Student: What surface does this 68-residue minibinder cover on its target, a phage tail protein from Enterobacterales?

Target sequence: MTEKYNLKALKAALLKSDEHVIEVPMFGTKTFIRRLKAAELQANEDGMKGAIESGDMNEAARLNVELLLSCFTTPDGNRIPAASLPTVDELLAAHDNPTLVEAISTVKRHAVGTLEDAEKN

Starting binder: SEEERKREEGYRKFLEAVRAVEKENGIKFSDKDANDLELVALGYDSESPKFVEEMVEVAEKAVAYLRQ

Tutor: It covers two largely helical stretches of the target, one around Ile52 and Met57, the other around Val101 and Ile104, mainly using its second and third helices. All structures and binding effects here are computed predictions, still to be checked by experiment. Each round mutates the best binder so far, called the reference.

Student: How does the opening round, Leu39Asp/Ala62Met, fare?

Tutor: It scores far below the start. Binder Leu39, in helix 2, lies against target Ala61, Asn97, Leu100 and Val101, while binder Ala62, in helix 3, touches target Met57. The variant cannot be placed reliably. Burying a charge among greasy residues is a likely cause, though the mutations are not separated.

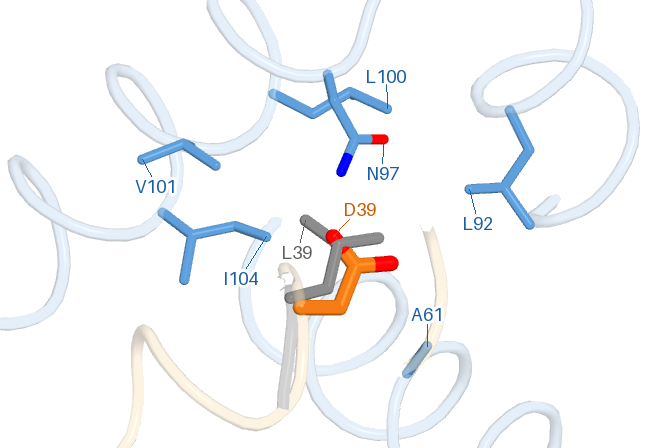
Leu39Asp overlaid on the reference pose near target Ala61, Leu100 and Val101, with the old side chain gray, the new orange and target residues blue. Each close-up shows one of several predicted models, with close polar atoms joined by dashes; the text follows the consensus of the predictions, so the two can differ.

Student: What about Asp36Leu/Lys61Arg?

Tutor: That pair is expected to hurt badly. Binder Asp36, in helix 2, hydrogen-bonds to target Asn58, and binder Lys61, in helix 3, forms a salt bridge with target Glu53. Leucine's side chain cannot hydrogen-bond, but without a dependable complex the blame is uncertain.

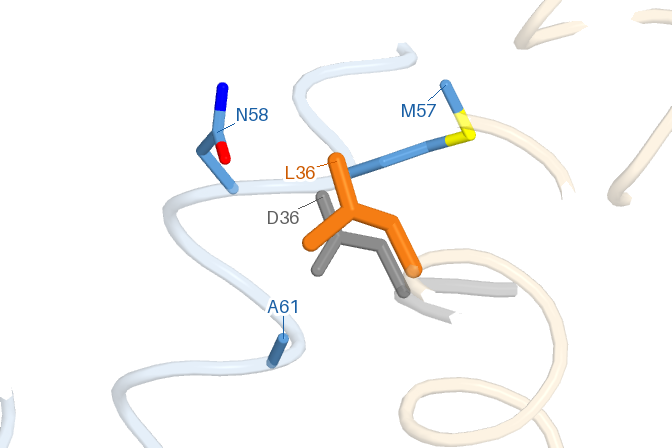
Asp36Leu beside target Met57, Asn58 and Ala61.

Student: And Glu24Lys/Tyr65Arg?

Tutor: It outperforms the start in silico and becomes the reference. Binder Tyr65, in helix 3, hydrogen-bonds to target Asp56; arginine makes a salt bridge there and adds a hydrogen bond to the backbone of target Ser54. Position 24, in helix 1, has no lasting contact either way, yet cannot be ruled out as a contributor.

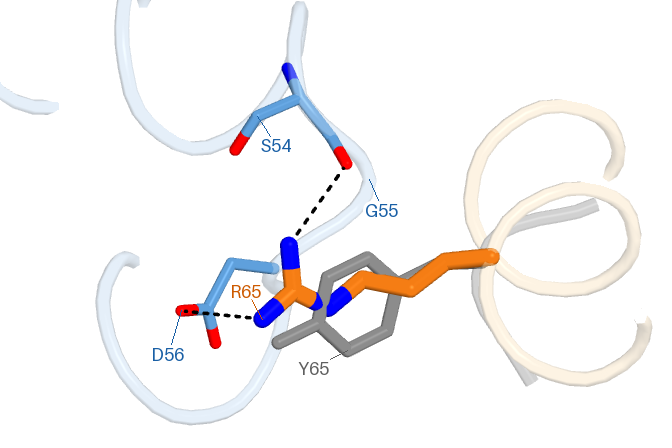
Tyr65Arg with target Ser54, Gly55 and Asp56.

Student: What does Lys61Leu do?

Tutor: It is computed to be strongly unfavorable. The lysine rests against target Ile52 and pairs with Glu53, whereas the leucine variant finds no convincing placement. This suggests that the acidic neighbor prefers a polar partner.

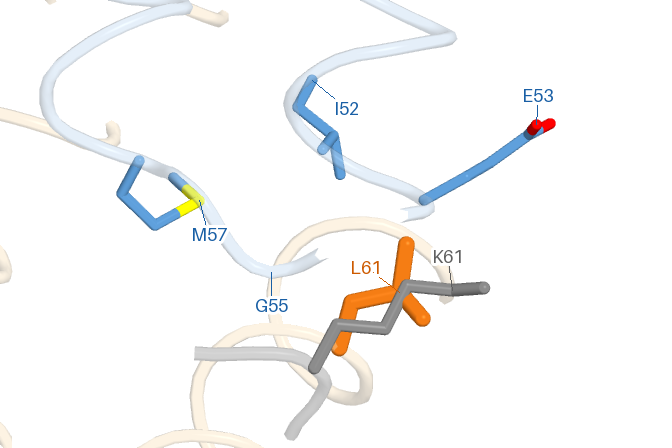
Lys61Leu near target Ile52 and Glu53.

Student: Suppose helix 2 takes Leu42Ala?

Tutor: That scores above the reference and is carried forward. Alanine keeps leucine's contacts with target Val101 and Ile104, and its backbone gains a hydrogen bond to target Ser105. A smaller side chain may let the helix settle closer. Elsewhere, binder Arg7 gains a salt bridge with target Glu102, while binder Val40 and Tyr44 lose touch with target Met57 and Ile52, respectively.

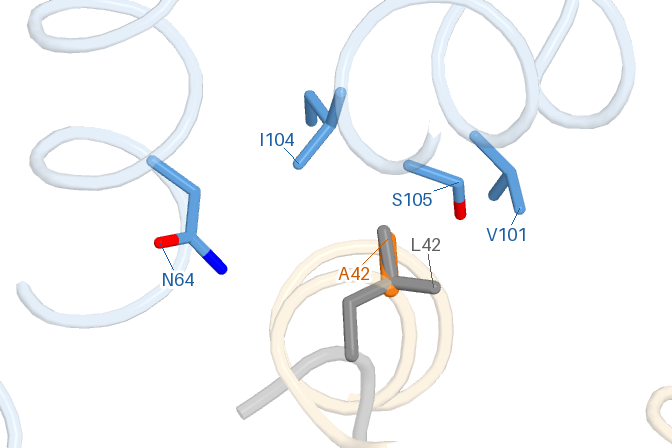
Leu42Ala with target Val101, Ile104 and Ser105.

Student: And Asn35Ser, earlier in that helix?

Tutor: It scores level with the reference, so asparagine stays. Binder Asn35 leans on target Asn97 and makes a backbone hydrogen bond with it. Serine loses the packing but still hydrogen-bonds, which may be enough.

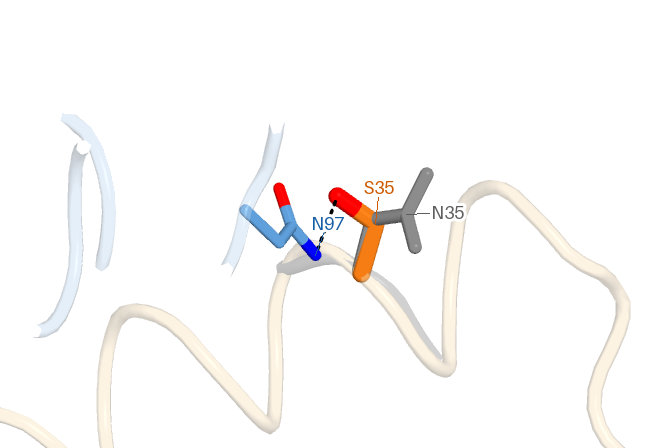
Asn35Ser beside target Asn97.

Student: How does Arg65Lys compare?

Tutor: It is computed to be about neutral, and arginine remains. Lysine touches target Gly55 but gives up the bonds to Ser54 and Asp56, so those apparently matter less than their appearance suggests.

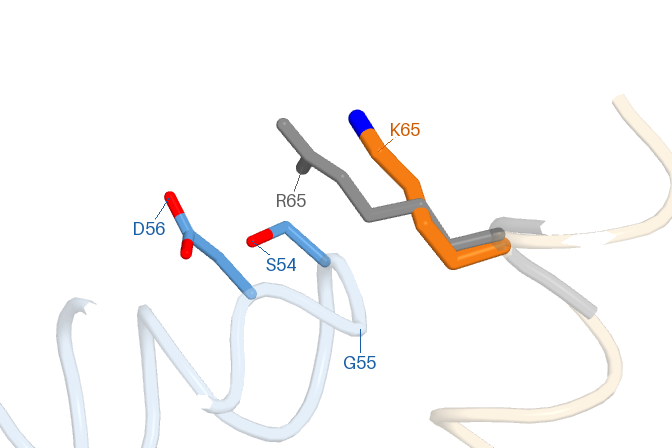
Arg65Lys with target Ser54, Gly55 and Asp56.

Student: What happens with Ala42Arg?

Tutor: It underperforms severely in silico. Alanine fits against target Val101 and Ile104, but with arginine no trustworthy complex emerges. A long, charged side chain probably crowds this hydrophobic spot, and nearby target Lys108 and Arg109 may repel it.

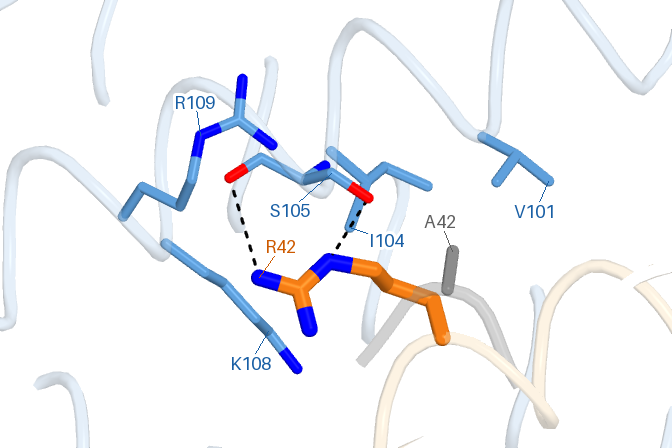
Ala42Arg near target Val101, Ile104, Lys108 and Arg109.

Student: And Leu37Lys/Ala62Ser?

Tutor: This scores far below the reference. Both original residues contact target Met57, from helices 2 and 3, and the variant's placement is uncertain. Polar replacements plausibly spoil a greasy cradle for the methionine, though their separate shares are unknown.

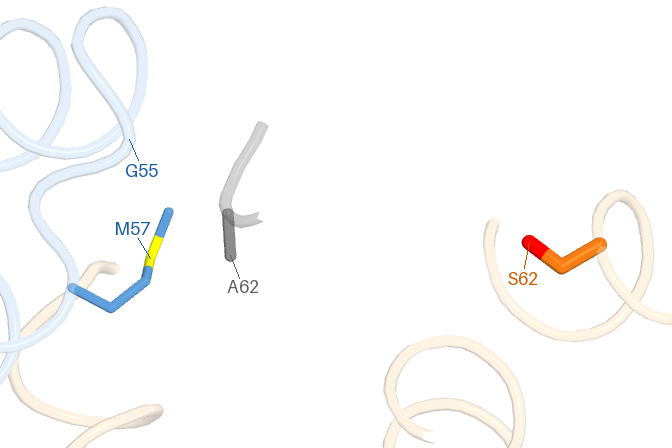
Ala62Ser overlaid on the reference pose near target Gly55 and Met57.

Student: What comes of Lys61His/Ala62Leu?

Tutor: The pair is expected to help, and both mutations join the reference. Histidine still lies against target Ile52 and Glu53, without the salt bridge, and leucine takes over alanine's contact with target Met57. Binder Asp36 loses its hydrogen bond to target Asn58. Fuller coverage of the methionine could outweigh these losses, but neither mutation can be credited alone.

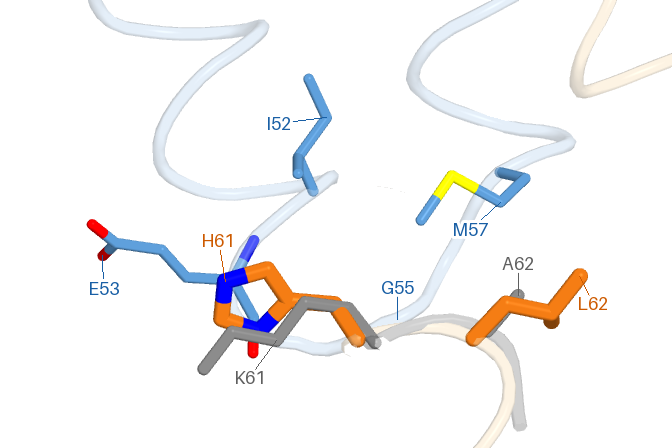
Lys61His/Ala62Leu with target Ile52, Glu53 and Met57.

Student: Then His61Leu?

Tutor: It scores below the reference. Leucine keeps the contact with target Ile52 but drops Glu53, and binder Ala42 loses its backbone bond to target Ser105. As with Lys61Leu, a purely hydrophobic side chain seems a poor match beside the glutamate.

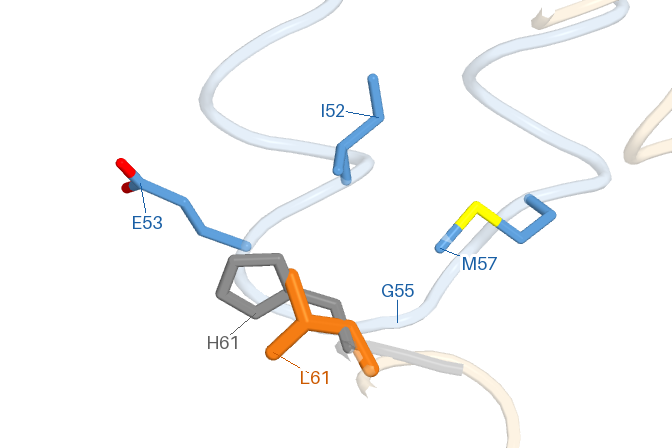
His61Leu near target Ile52 and Glu53.

Student: What about Arg7His, in helix 1?

Tutor: Little change is expected, and arginine is retained. The salt bridge to target Glu102 disappears and histidine finds no regular partner. Exposed ion pairs often contribute little because water competes for them, which may apply here.

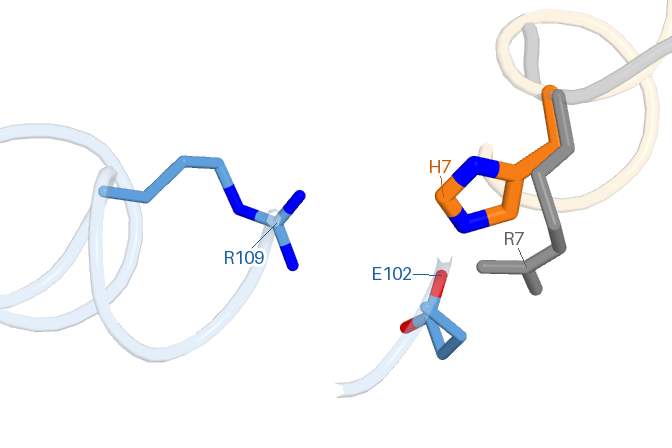
Arg7His with target Glu102 and Arg109.

Student: How does Asp36Met/Leu62Thr do?

Tutor: It is computed to be highly unfavorable. Methionine preserves aspartate's contacts with target Met57 and Asn58, but threonine only grazes target Gly55 and Met57, where leucine sits firmly against the latter. Lost hydrophobic cover is a reasonable explanation, although removing the binder's aspartate may also count.

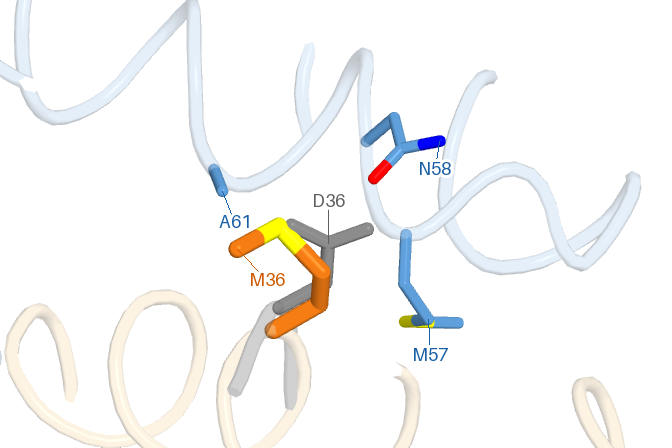
Asp36Met beside target Met57, Asn58 and Ala61.

Student: And Val40Ile/Gly43Tyr, both in helix 2?

Tutor: It roughly ties with the reference in silico and is not adopted. Isoleucine stays on target Ile52, Ala60 and Ala61, trading Met48 for Met57. Where glycine hardly reaches the target, tyrosine meets its Met48, Asn64 and Leu67 and forms hydrogen bonds with its Glu45 and Lys108. The contacts do not explain why this larger footprint brings no gain.

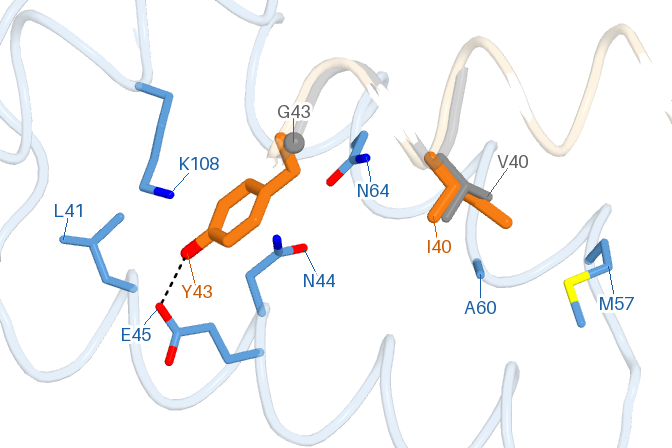
Val40Ile/Gly43Tyr with target Glu45, Met57, Ala60, Asn64 and Lys108.

Student: What about Leu39Gln/Val40Phe?

Tutor: That is expected to hurt greatly. Binder Leu39 and Val40 together cover target Met48, Ile52, Ala60, Ala61 and Leu100, and both make backbone hydrogen bonds with target Asn64. The variant has no reliable docking arrangement. Glutamine may be too polar for this central patch, phenylalanine too bulky, or both.

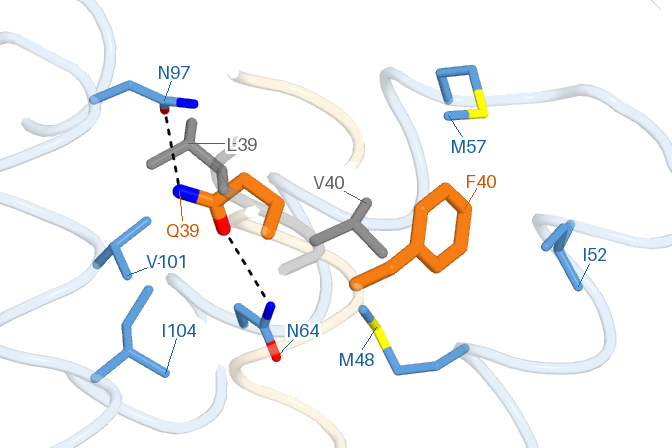
Leu39Gln/Val40Phe among target Met48, Ile52, Asn64 and Val101.

Student: How does Ala42Met fare?

Tutor: It scores far below the reference. Methionine still touches target Val101 and Ile104, but the backbone bond to target Ser105 goes, as does the one between binder Val40 and target Asn64. Since leucine, arginine and methionine all trail alanine, size looks like the common problem.

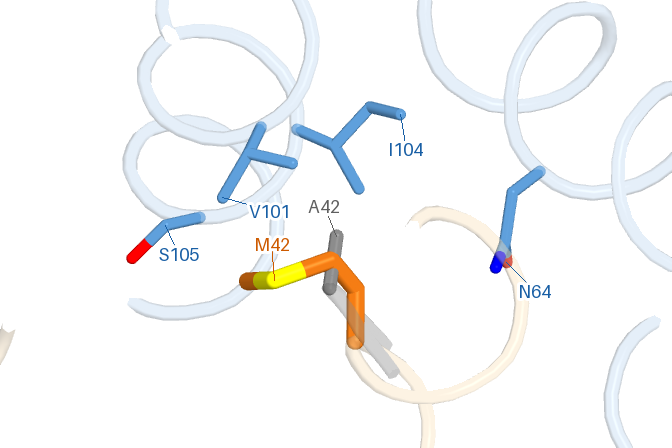
Ala42Met with target Asn64, Val101, Ile104 and Ser105.

Student: And Glu38Leu/Gly43Tyr?

Tutor: It underperforms by a wide margin in silico. Leucine, in helix 2, keeps glutamate's packing against target Asn97 and Val101 but loses the hydrogen bond to Asn97. Tyrosine reaches target Met48 and Lys108, and binder Val40 loses its bond to target Asn64. Tyrosine is tolerated alongside Val40Ile, so suspicion falls on Glu38Leu, without proof.

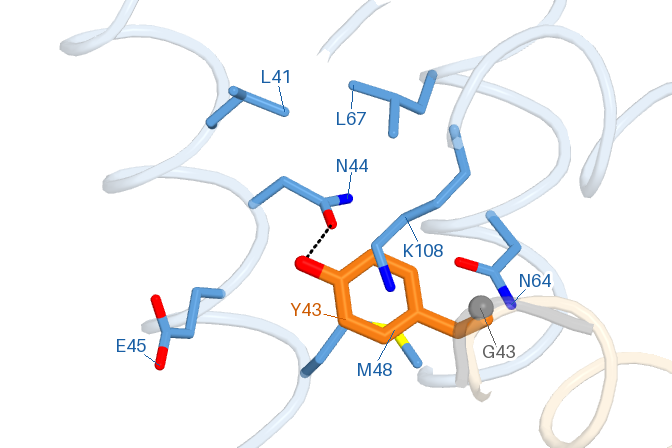
Gly43Tyr near target Met48, Asn64 and Lys108.

Student: What does Asn35Glu/Arg65Met change?

Tutor: The pair is computed to be roughly neutral, so the reference stands. Glutamate maintains asparagine's contacts with target Asn97. Methionine stays against target Gly55 without arginine's bond to the Ser54 backbone, again suggesting that binder position 65 is permissive.

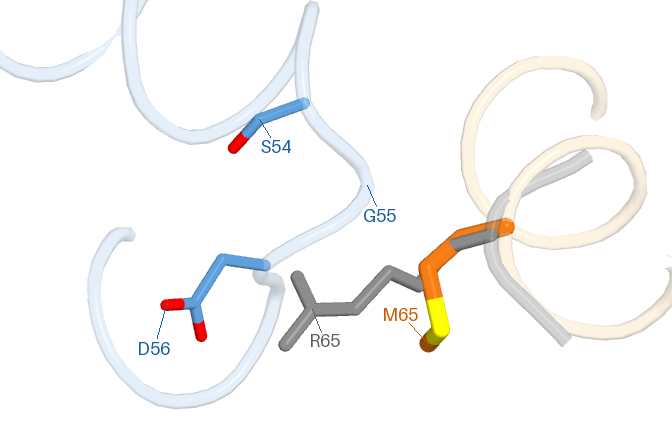
Arg65Met with target Ser54, Gly55 and Asp56.

Student: And Gly43Trp?

Tutor: It scores about the same, and glycine stays. Tryptophan spreads over target Leu41, Met48, Asn64, Leu67 and Lys108, adding a backbone bond with Lys108, while binder Val40 loses its bond to target Asn64. Gains and losses may cancel.

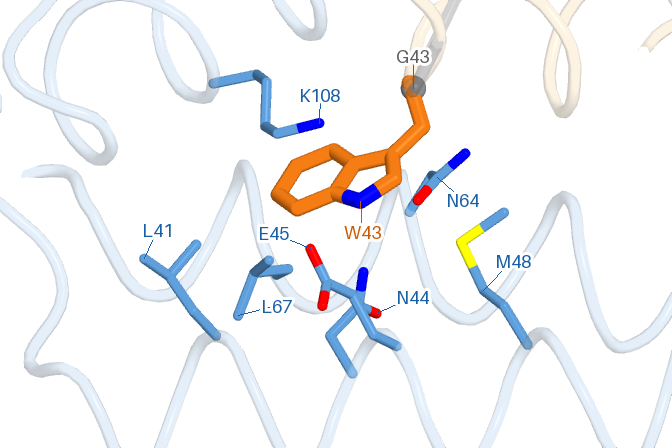
Gly43Trp among target Leu41, Met48, Asn64, Leu67 and Lys108.

Student: Which design comes out best overall?

Tutor: The one carrying Glu24Lys/Leu42Ala/Lys61His/Ala62Leu/Tyr65Arg, which scores far above the start and has a confidently predicted interface.

Its sequence: SEEERKREEGYRKFLEAVRAVEKKNGIKFSDKDANDLELVAAGYDSESPKFVEEMVEVAEHLVARLRQ

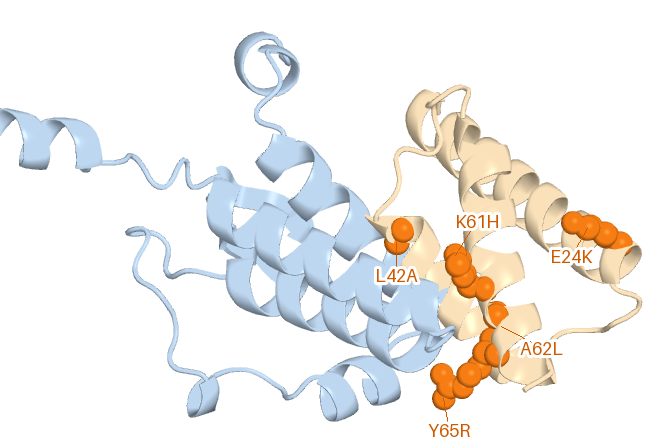
The whole final complex, with the target pale blue, the binder pale orange and side chains that differ from the start as orange spheres.

Student: So what does this target want from a binder?

Tutor: The predictions favor a hydrophobic center on a closely seated helix. Binder Leu39 and Val40 fill the patch around target Ala61, with backbone bonds to target Asn64, while binder Leu37, Val58 and Leu62 surround target Met57. The clearest single preference is for small alanine at binder position 42, facing target Val101 and Ile104.

At the rim, they favor a polar residue such as histidine or lysine at binder position 61, beside target Glu53, and probably binder Asp36 and Glu38 near target Asn58 and Asn97. Binder positions 7, 35 and 65 tolerate change, and aromatic rings at 43 add contacts without predicted benefit. The things to avoid are bulk at 42, leucine at 61 and, judging from paired mutations, polar side chains at 37, 39 or 62.